# Reviewing side-chain replacements in a minibinder for MgrA

Target, the bacterial HTH-type transcriptional regulator MgrA: MANKQKVYDANFSLRDKAAVLVGCTAQEIANFVERQLKDLDVSREQLGVLHYLDTATTDKMTVNDLRKTLIDDSPNVSRMLNKMVDKGLVRKERQADDQRVVYISLTEKGRQLHGQADQRITGHNLRLSEKDCKTLIELLMKM

Starting binder, 63 residues: PEPSIYAILDAAEPANREFMRRLNEVFDSGNETPESFHEVAQLALKVVRAMREAVEEFERRHQ

Predicted complex (target, then binder):
């Protein structure tokens, strides 16, 4: 990529160059994720909810459990969940014998959307052999 | 449970934006000195720290 080549060619210390190139590579991955999700009409935060619901060992989570899992205590979580209900991605259910308990669960549409996103993201081509991946992992663990 | 990559990317976005802004500014201004790139490297390490802090916060909430 243009910035990575300019960084590679510039004259500065190898340690700083390695750090800057790691930052550049992280941005490339973030940009790839953004491009793959652009036409799915879903935010990264909403995909986080879908991910947790689809990969949890339980069929549903309480809203309080979701707040813990999302690393986000802001009031925006409730608004986001309502938007997801409006989009048909999740459903809210109050427990019949305890109306203080609100559960969130995936709809079939939500599950399919998460699967589409997952398929697109796992198609990322990290153009490295398995041997090179092992070496890269070892080096990253030292940082 | 494991932290979502989507949540980690969101937590690091402000640091990532600052890193990219400064890197682009160094190239756009032509101020390509070892000192300028050292500053950019420190910003890149802040991105790594932001991601690690997000993972640590997730783990703390699930203890």
């Amino acid at each position: 990529m243009a910035n990575k080549q300019k960084v590679y060619d510039a004259n500065f210390s190898l340690r700083d160059k390695a750090a800057v190139l790691v930052g550049c590579t992280a941005q490339e991955i973030a940009n790839f994720v953004e491009r793959q999700l652009k036409d799915l009409d879903v935010s990264r935060e909403q995909l986080g909810v879908l991910h947790y619901l689809d990969t949890a060992t339980t069929d549903k989570m309480t809203v309080n459990d979701l707040r813990k899992t999302l690393i986000d205590d802001s009031p925006n979580v409730s608004r986001m969940l309502n938007k997801m209900v409006d989009k048909g991605l999740v459903r809210k259910e109050r427990q019949a014998d305890d109306q203080r308990v609100v559960y969130i669960s995936l709809t079939e549409k939500g599950r399919q959307l998460h699967g589409q996103a997952d398929q697109r993201i796992t198609g990322h081509n990290l153009r490295l052999s398995e041997k090179d991946c092992k070496t890269l992992i070892e080096l990253l663990m030292k940082m | 449970p494991e932290p979502s990559i989507y949540a980690i990317l969101d937590a690091a976005e402000p640091a990532n934006r600052e890193f990219m802004r400064r890197l682009n500014e160094v190239f756009d201004s032509g101020n390509e000195t070892p000192e300028s790139f050292h500053e950019v490297a420190q910003l890149a390490l802040k991105v790594v720290r932001a991601m690690r802090e997000a993972v640590e916060e997730f783990e703390r909430r699930h203890q």

The binder lays two helices across a largely helical site. Its first helix runs from target Val33, Arg44 and Leu47, past Gln27 and Val20, to Val7. The second returns by target Phe12 and Asp16 to Tyr52 and the stretch around Thr69.

All structures and changes in binding here are computed, not measured. Each round edits the current lead, initially the starting binder, and is compared with it.

## Round 1: A41I/A44Q/H62Q

Under A41I/A44Q/H62Q, predicted binding is far worse. Originally, binder Ala41 rests against target Asp16, Ala44 grazes target Ala19, Val20 and Gly23, and His62 hydrogen-bonds to target Thr69. The variant cannot be placed reliably, so its contacts are unknown. Enlarging the two alanines may crowd the target helix.

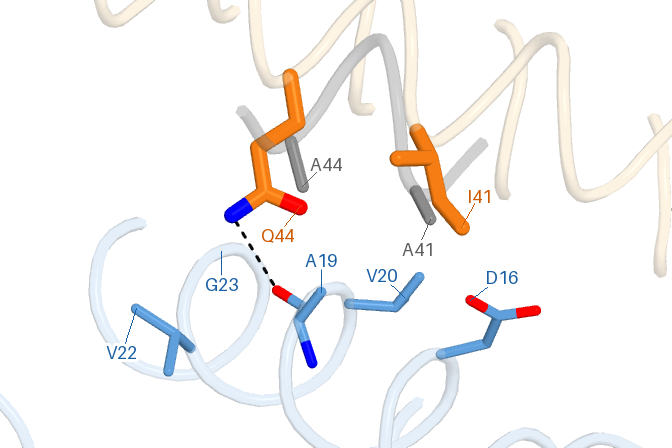
A44Q and A41I near target Asp16, Ala19, Val20 and Gly23, with old side chains gray, new ones orange and target residues blue. Only one of the repeated predictions is pictured each time, with dashes for its possible hydrogen bonds; the text follows the consensus of the predictions, so the two can differ.

## Round 2: F19M/L45F/A54F

With F19M/L45F/A54F in place, the target is predicted to be engaged about as well as by the current lead. Binder Met19 keeps target Gly23 and Cys24 but loses Val20. In the second helix, Phe45 meets target Ala19 as leucine did, and Phe54 reaches target Ile71 more fully than alanine. These hydrophobic exchanges bring no net gain.

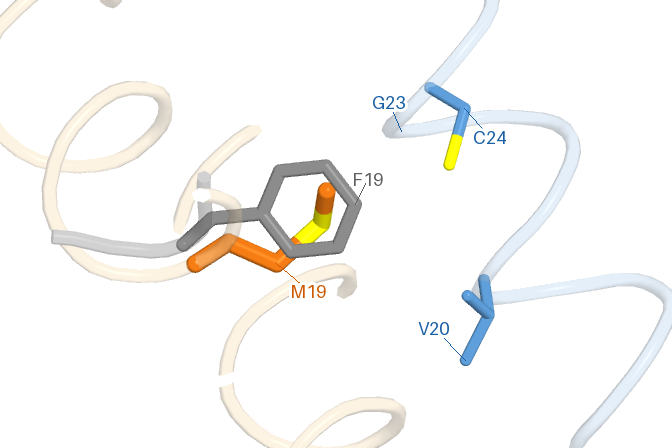
F19M beside target Val20, Gly23 and Cys24.

## Round 3: E2L/A41L

Should E2L/A41L be made, recognition of the target is expected to deteriorate sharply. Again, no trustworthy complex emerges. Binder Glu2 only brushes target Tyr52, whereas Ala41 lies directly against target Asp16, so bulk at position 41 is the likelier cause.

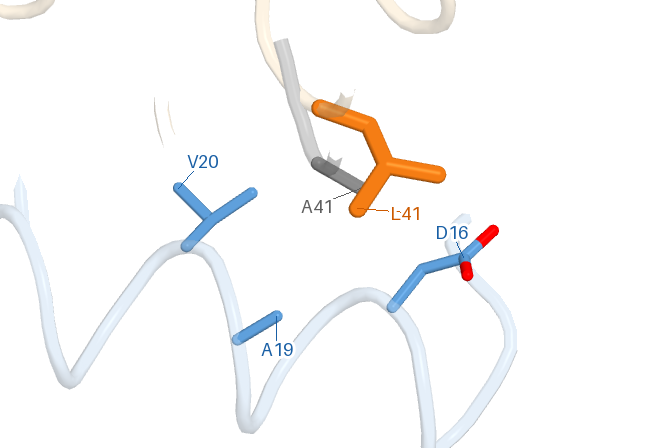
A41L beside target Asp16, Ala19 and Val20.

## Round 4: F19M/F58Y

F19M/F58Y is worth a look, because it hardly moves predicted binding. Binder Met19 again gives up target Val20. Tyr58 keeps target Tyr52 and Thr69 but loses Ile71, and its added hydroxyl finds no hydrogen-bond partner on the target.

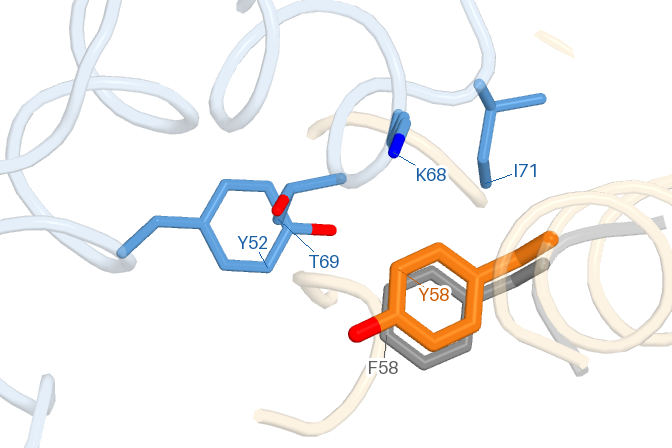
F58Y among target Tyr52, Lys68, Thr69 and Ile71.

## Round 5: Y6W/F19Y

Under Y6W/F19Y, modelled binding is worse. Binder Trp6 retains tyrosine's contacts with target Val33, Arg44, Leu47 and Gly48 and adds Ile121. Tyr19 trades phenylalanine's nonpolar contact with target Val20 and Cys24 for hydrogen bonds to their backbone. Burying a hydroxyl may cost more than those bonds repay, although the larger Trp6 could also be responsible.

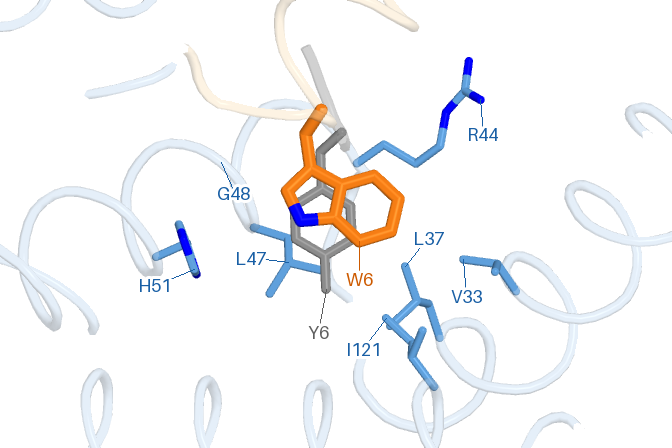
Y6W among target Val33, Arg44, Leu47, Gly48 and Ile121.

## Round 6: D10Q/R61K

With D10Q/R61K in place, predicted engagement matches the current lead's. Binder Asp10 pairs with target Arg44 but sits near the like-charged Glu45; neutral Gln10 hydrogen-bonds to that glutamate instead. Binder Lys61 keeps only target Lys68, dropping arginine's salt bridge to Asp73, bond to the Arg67 backbone and contact with Ile71. Neither salt bridge appears essential.

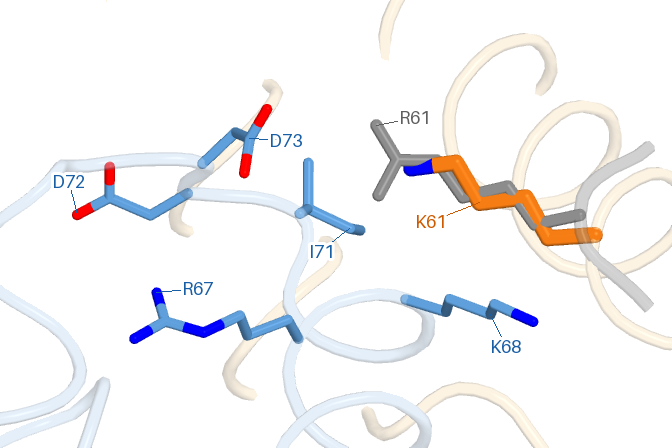
R61K near target Arg67, Lys68, Ile71 and Asp73.

## Round 7: N16Q/V40A

Should N16Q/V40A be made, predicted recognition improves. Binder Asn16 scarcely reaches target Gln27. One methylene longer, Gln16 lies against target Ala26 and Gln27 and hydrogen-bonds to Gln27 and the Gly23 backbone. Binder Ala40 largely gives up valine's contact with target Val20. Added reach at 16 is a plausible explanation, though the two effects are not separated. This becomes the current lead.

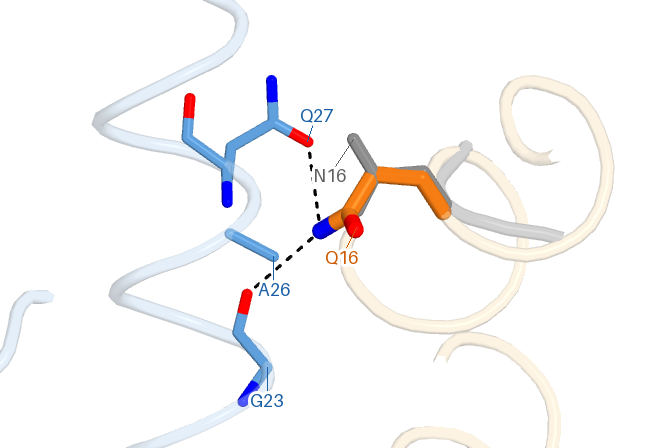
N16Q beside target Gly23, Ala26 and Gln27.

## Round 8: A7M/E57R/R61L

A7M/E57R/R61L is worth a look, because it improves computed binding. Binder Arg57 settles against target Ile71, which glutamate only skimmed. Leu61 keeps target Lys68 while shedding arginine's backbone hydrogen bonds and salt bridge to target Asp73. Binder Met7 has looser contact with target Ile71 than alanine had. The contacts do not clearly explain the gain. All three replacements are carried forward.

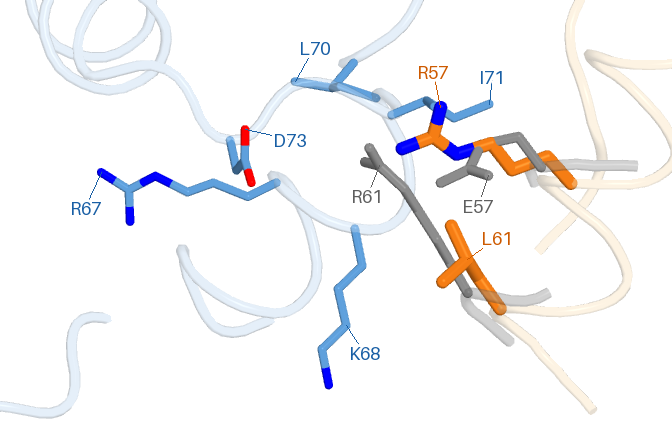
R61L and E57R near target Arg67, Lys68, Ile71 and Asp73.

## Round 9: E13I/F19Y/F58L

Under E13I/F19Y/F58L, predicted binding is worse. Binder position 13 stays at the fringe of target Arg44, and Leu58 keeps target Thr69 and adds Ile71. Binder Tyr19 again bonds to the backbone of target Val20 and Cys24, losing nonpolar contact with the latter. Its recurrence in a weaker design casts suspicion on the hydroxyl.

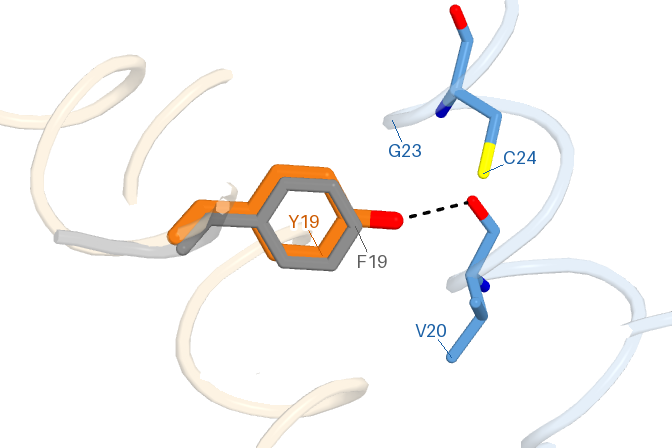
F19Y beside target Val20, Gly23 and Cys24.

## Round 10: D10G/F27Y

With D10G/F27Y in place, the target is modelled as engaged about equally well. Binder Gly10 forfeits the salt bridge to target Arg44, but binder Glu13 picks one up, perhaps compensating. Binder Tyr27 keeps target Lys6, loses Ala2 and swaps nonpolar contact with Val7 for a bond to its backbone.

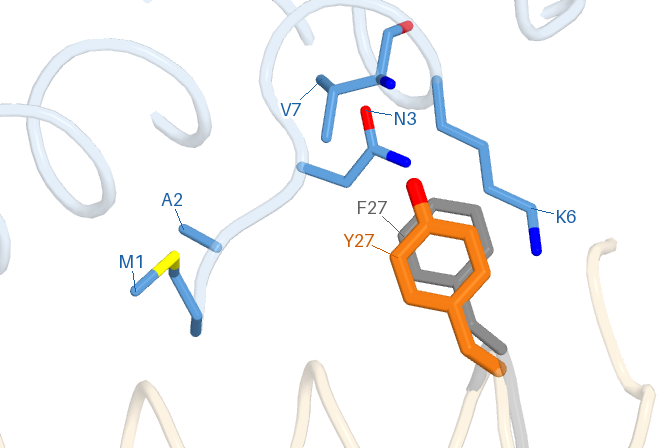
F27Y near target Ala2, Lys6 and Val7.

## Round 11: P3I/D10N

Should P3I/D10N be made, recognition is predicted to improve. Binder Ile3, like proline, only grazes target His51. Asn10 exchanges the salt bridge for hydrogen bonds to both the side chain and backbone of target Arg44, and also touches Glu45. An amide can donate and accept hydrogen bonds without repelling glutamate, which may suit this mixed-charge patch. Both replacements join the current lead.

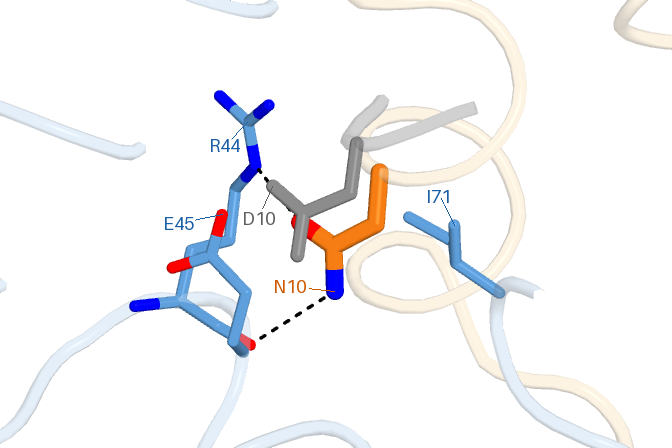
D10N beside target Arg44 and Glu45.

## Round 12: L9N/L61V

L9N/L61V is worth a look, because it impairs predicted binding. Binder Leu9 sits against target Ala30, Val33 and Arg44, and its backbone bonds to Arg44. The smaller, polar Asn9 retains only glancing contact, probably leaving a hydrophobic patch poorly covered. At binder position 61, valine touches target Lys68 instead of Thr69.

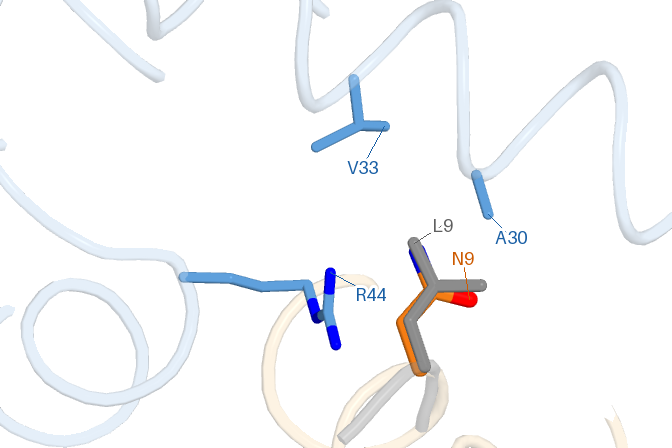
L9N near target Ala30, Val33 and Arg44.

## Round 13: L23E/R57Q

Under L23E/R57Q, computed binding is essentially unaffected. Binder Glu23 keeps target Ala2 but loses leucine's contacts with Val7 and Val20. Binder Gln57 leans on target Ile71 in place of arginine's bond to the Lys68 backbone. The contacts leave unclear why losing that hydrophobic coverage costs so little.

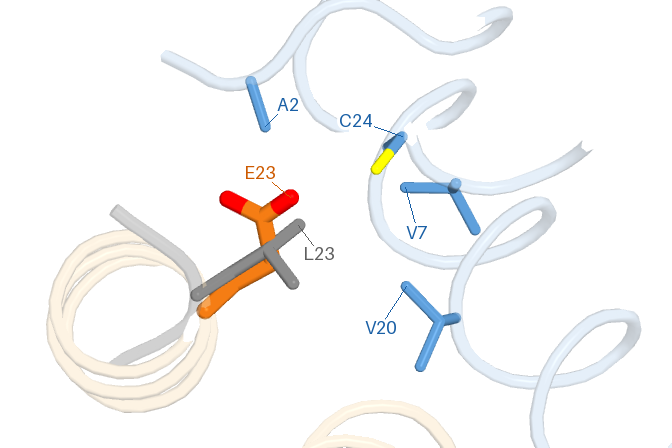
L23E near target Ala2, Val7 and Val20.

## Round 14: L9W/Q16N

With L9W/Q16N in place, predicted engagement is far worse than the current lead's. Binder Trp9 keeps target Ala30 and Val33 and reaches Ile29, but loses Arg44. Its neighbor Tyr6 loses target Val33 and His51, suggesting that the large ring disturbs the local fit. Binder Asn16 retains just the bond to target Gln27, so both replacements may contribute.

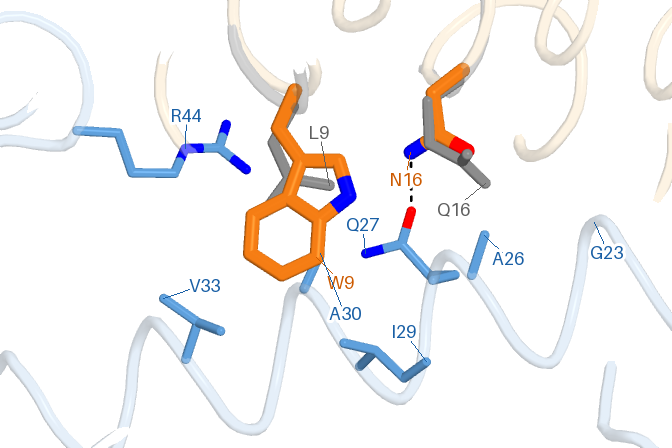
L9W and Q16N near target Gly23, Gln27, Ile29, Ala30, Val33 and Arg44.

## Round 15: N10D/F19Q

Should N10D/F19Q be made, recognition is expected to deteriorate. Binder Asp10 restores the salt bridge to target Arg44, but loses the bond to its backbone and puts negative charge beside target Glu45. Polar Gln19 touches only target Gly23, abandoning Val20 and Cys24. Either change could account for the decline.

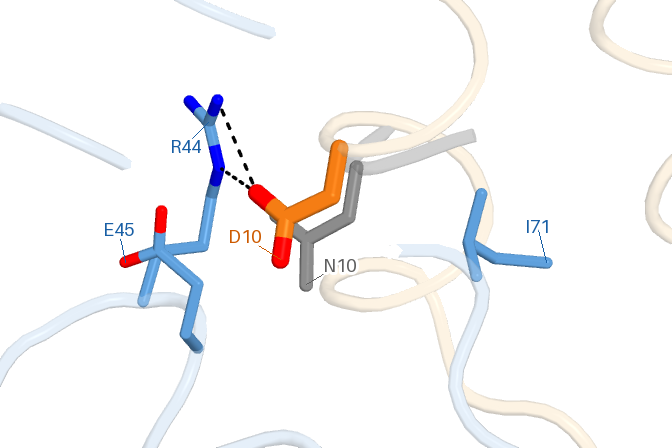
N10D beside target Arg44 and Glu45.

## Round 16: Q16L/H62N

Q16L/H62N is worth a look, because it leaves predicted binding about level. Binder Leu16 keeps target Ala26 and Gln27 without glutamine's hydrogen bonds, suggesting that filling this space can serve as well as polar pairing. Binder Asn62 preserves histidine's contact and hydrogen bond with target Tyr52.

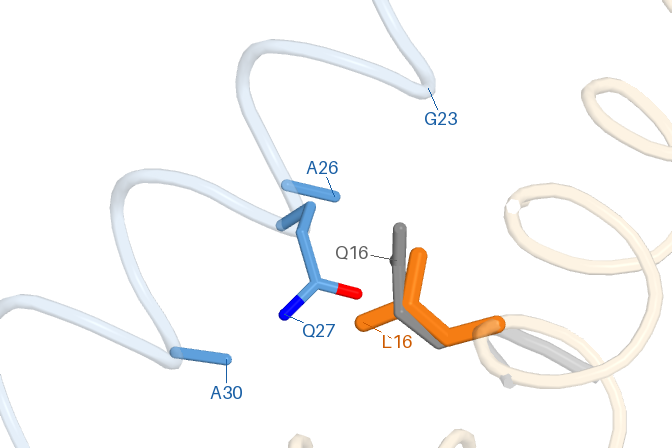
Q16L beside target Gly23, Ala26 and Gln27.

## Round 17: F27L/A41G

Under F27L/A41G, modelled binding is little changed. Binder Leu27 keeps target Lys6 and exchanges Ala2 and Val7 for Asn3. Binder Gly41 loosens alanine's contact with target Asp16. Shrinking position 41 appears tolerated, consistent with a tight space between the helices.

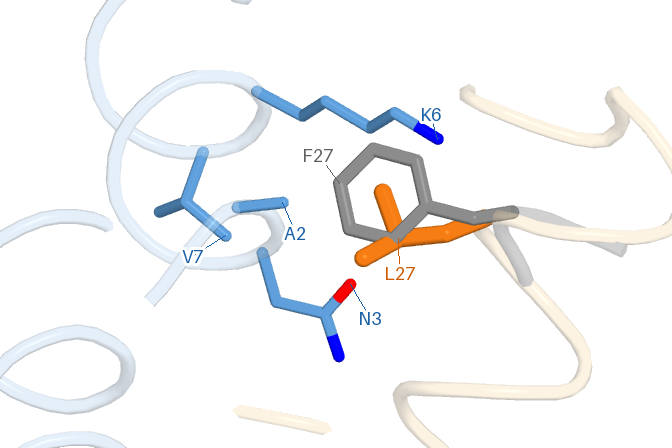
F27L near target Ala2, Asn3, Lys6 and Val7.

## Round 18: F37M/L61V

With F37M/L61V in place, predicted engagement is on a par with the current lead's. Flexible binder Met37 keeps target Phe12 and trades Ala10 for Val20, while Val61 mostly withdraws from target Thr69. Since L61V is tolerated here, L9N is the likelier cause of the decline in round 12.

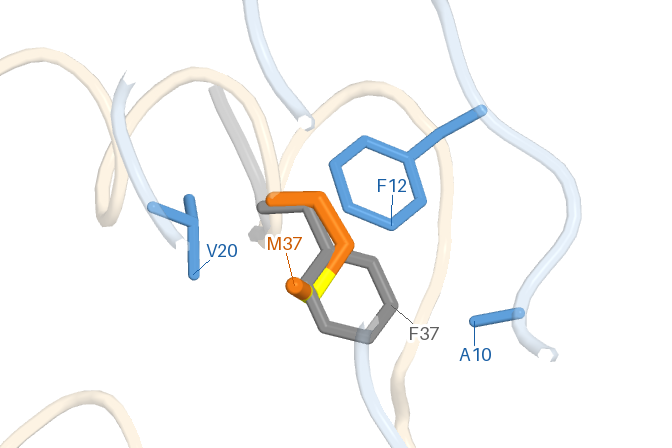
F37M among target Ala10, Phe12 and Val20.

## Round 19: P34L/A41E/F58P

Should P34L/A41E/F58P be made, predicted recognition deteriorates greatly. Binder Leu34 makes fuller contact with target Phe12 than proline did, but Glu41 brings bulk and negative charge against target Asp16. Binder Pro58 loses phenylalanine's hold on target Tyr52 and Thr69 and may distort its own helix. The latter two replacements are both plausible liabilities.

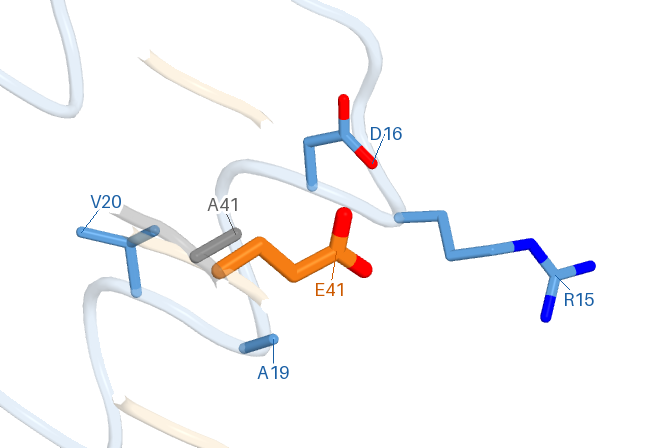
A41E near target Arg15, Asp16, Ala19 and Val20.

## The resulting design

The best design is the lead from round 11, carrying P3I/A7M/D10N/N16Q/V40A/E57R/R61L. It is predicted to bind far better than the starting binder, with a confidently modelled interface.

Final sequence: PEISIYMILNAAEPAQREFMRRLNEVFDSGNETPESFHEAAQLALKVVRAMREAVERFERLHQ

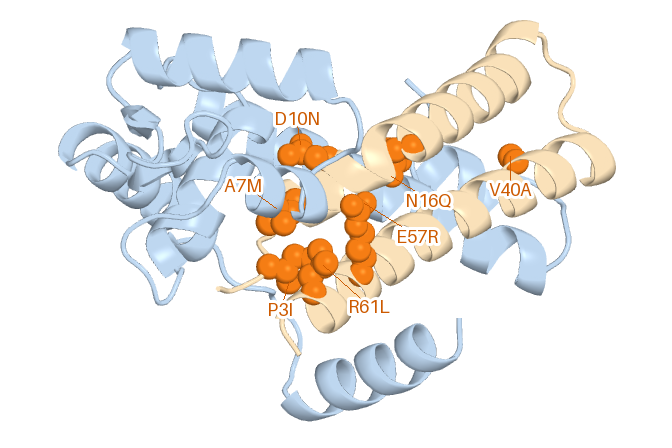
The whole final complex, with the target pale blue, the binder pale orange and side chains that differ from the start as orange spheres.

## What MgrA wants from a binder

The predictions favor a first helix anchored by binder Tyr6 and Leu9 around target Val33 and Arg44. Beside them, binder position 10 does best in a design with asparagine, facing target Arg44 and Glu45. Position 16 suits glutamine or leucine, which reach target Ala26 and Gln27. Position 19 suits nonpolar phenylalanine or methionine over target Gly23 and Cys24.

On the second helix, the predictions favor alanine or glycine at binder position 41, opposite target Asp16, which binder His38 also hydrogen-bonds. Position 37 accepts phenylalanine or methionine against target Phe12. Near target Tyr52 and Thr69, phenylalanine or tyrosine serves at binder position 58, and histidine or asparagine at 62. Binder positions 23, 27 and 61 appear more forgiving.

The replacements to avoid are those found only in designs predicted to be weaker, chiefly larger or acidic residues at binder position 41, asparagine or tryptophan at 9, tyrosine or glutamine at 19, and proline at 58. Each came with other changes, so individual blame remains an inference. Overall, the predictions favor side chains that fit the available space over those that simply add bulk or a salt bridge.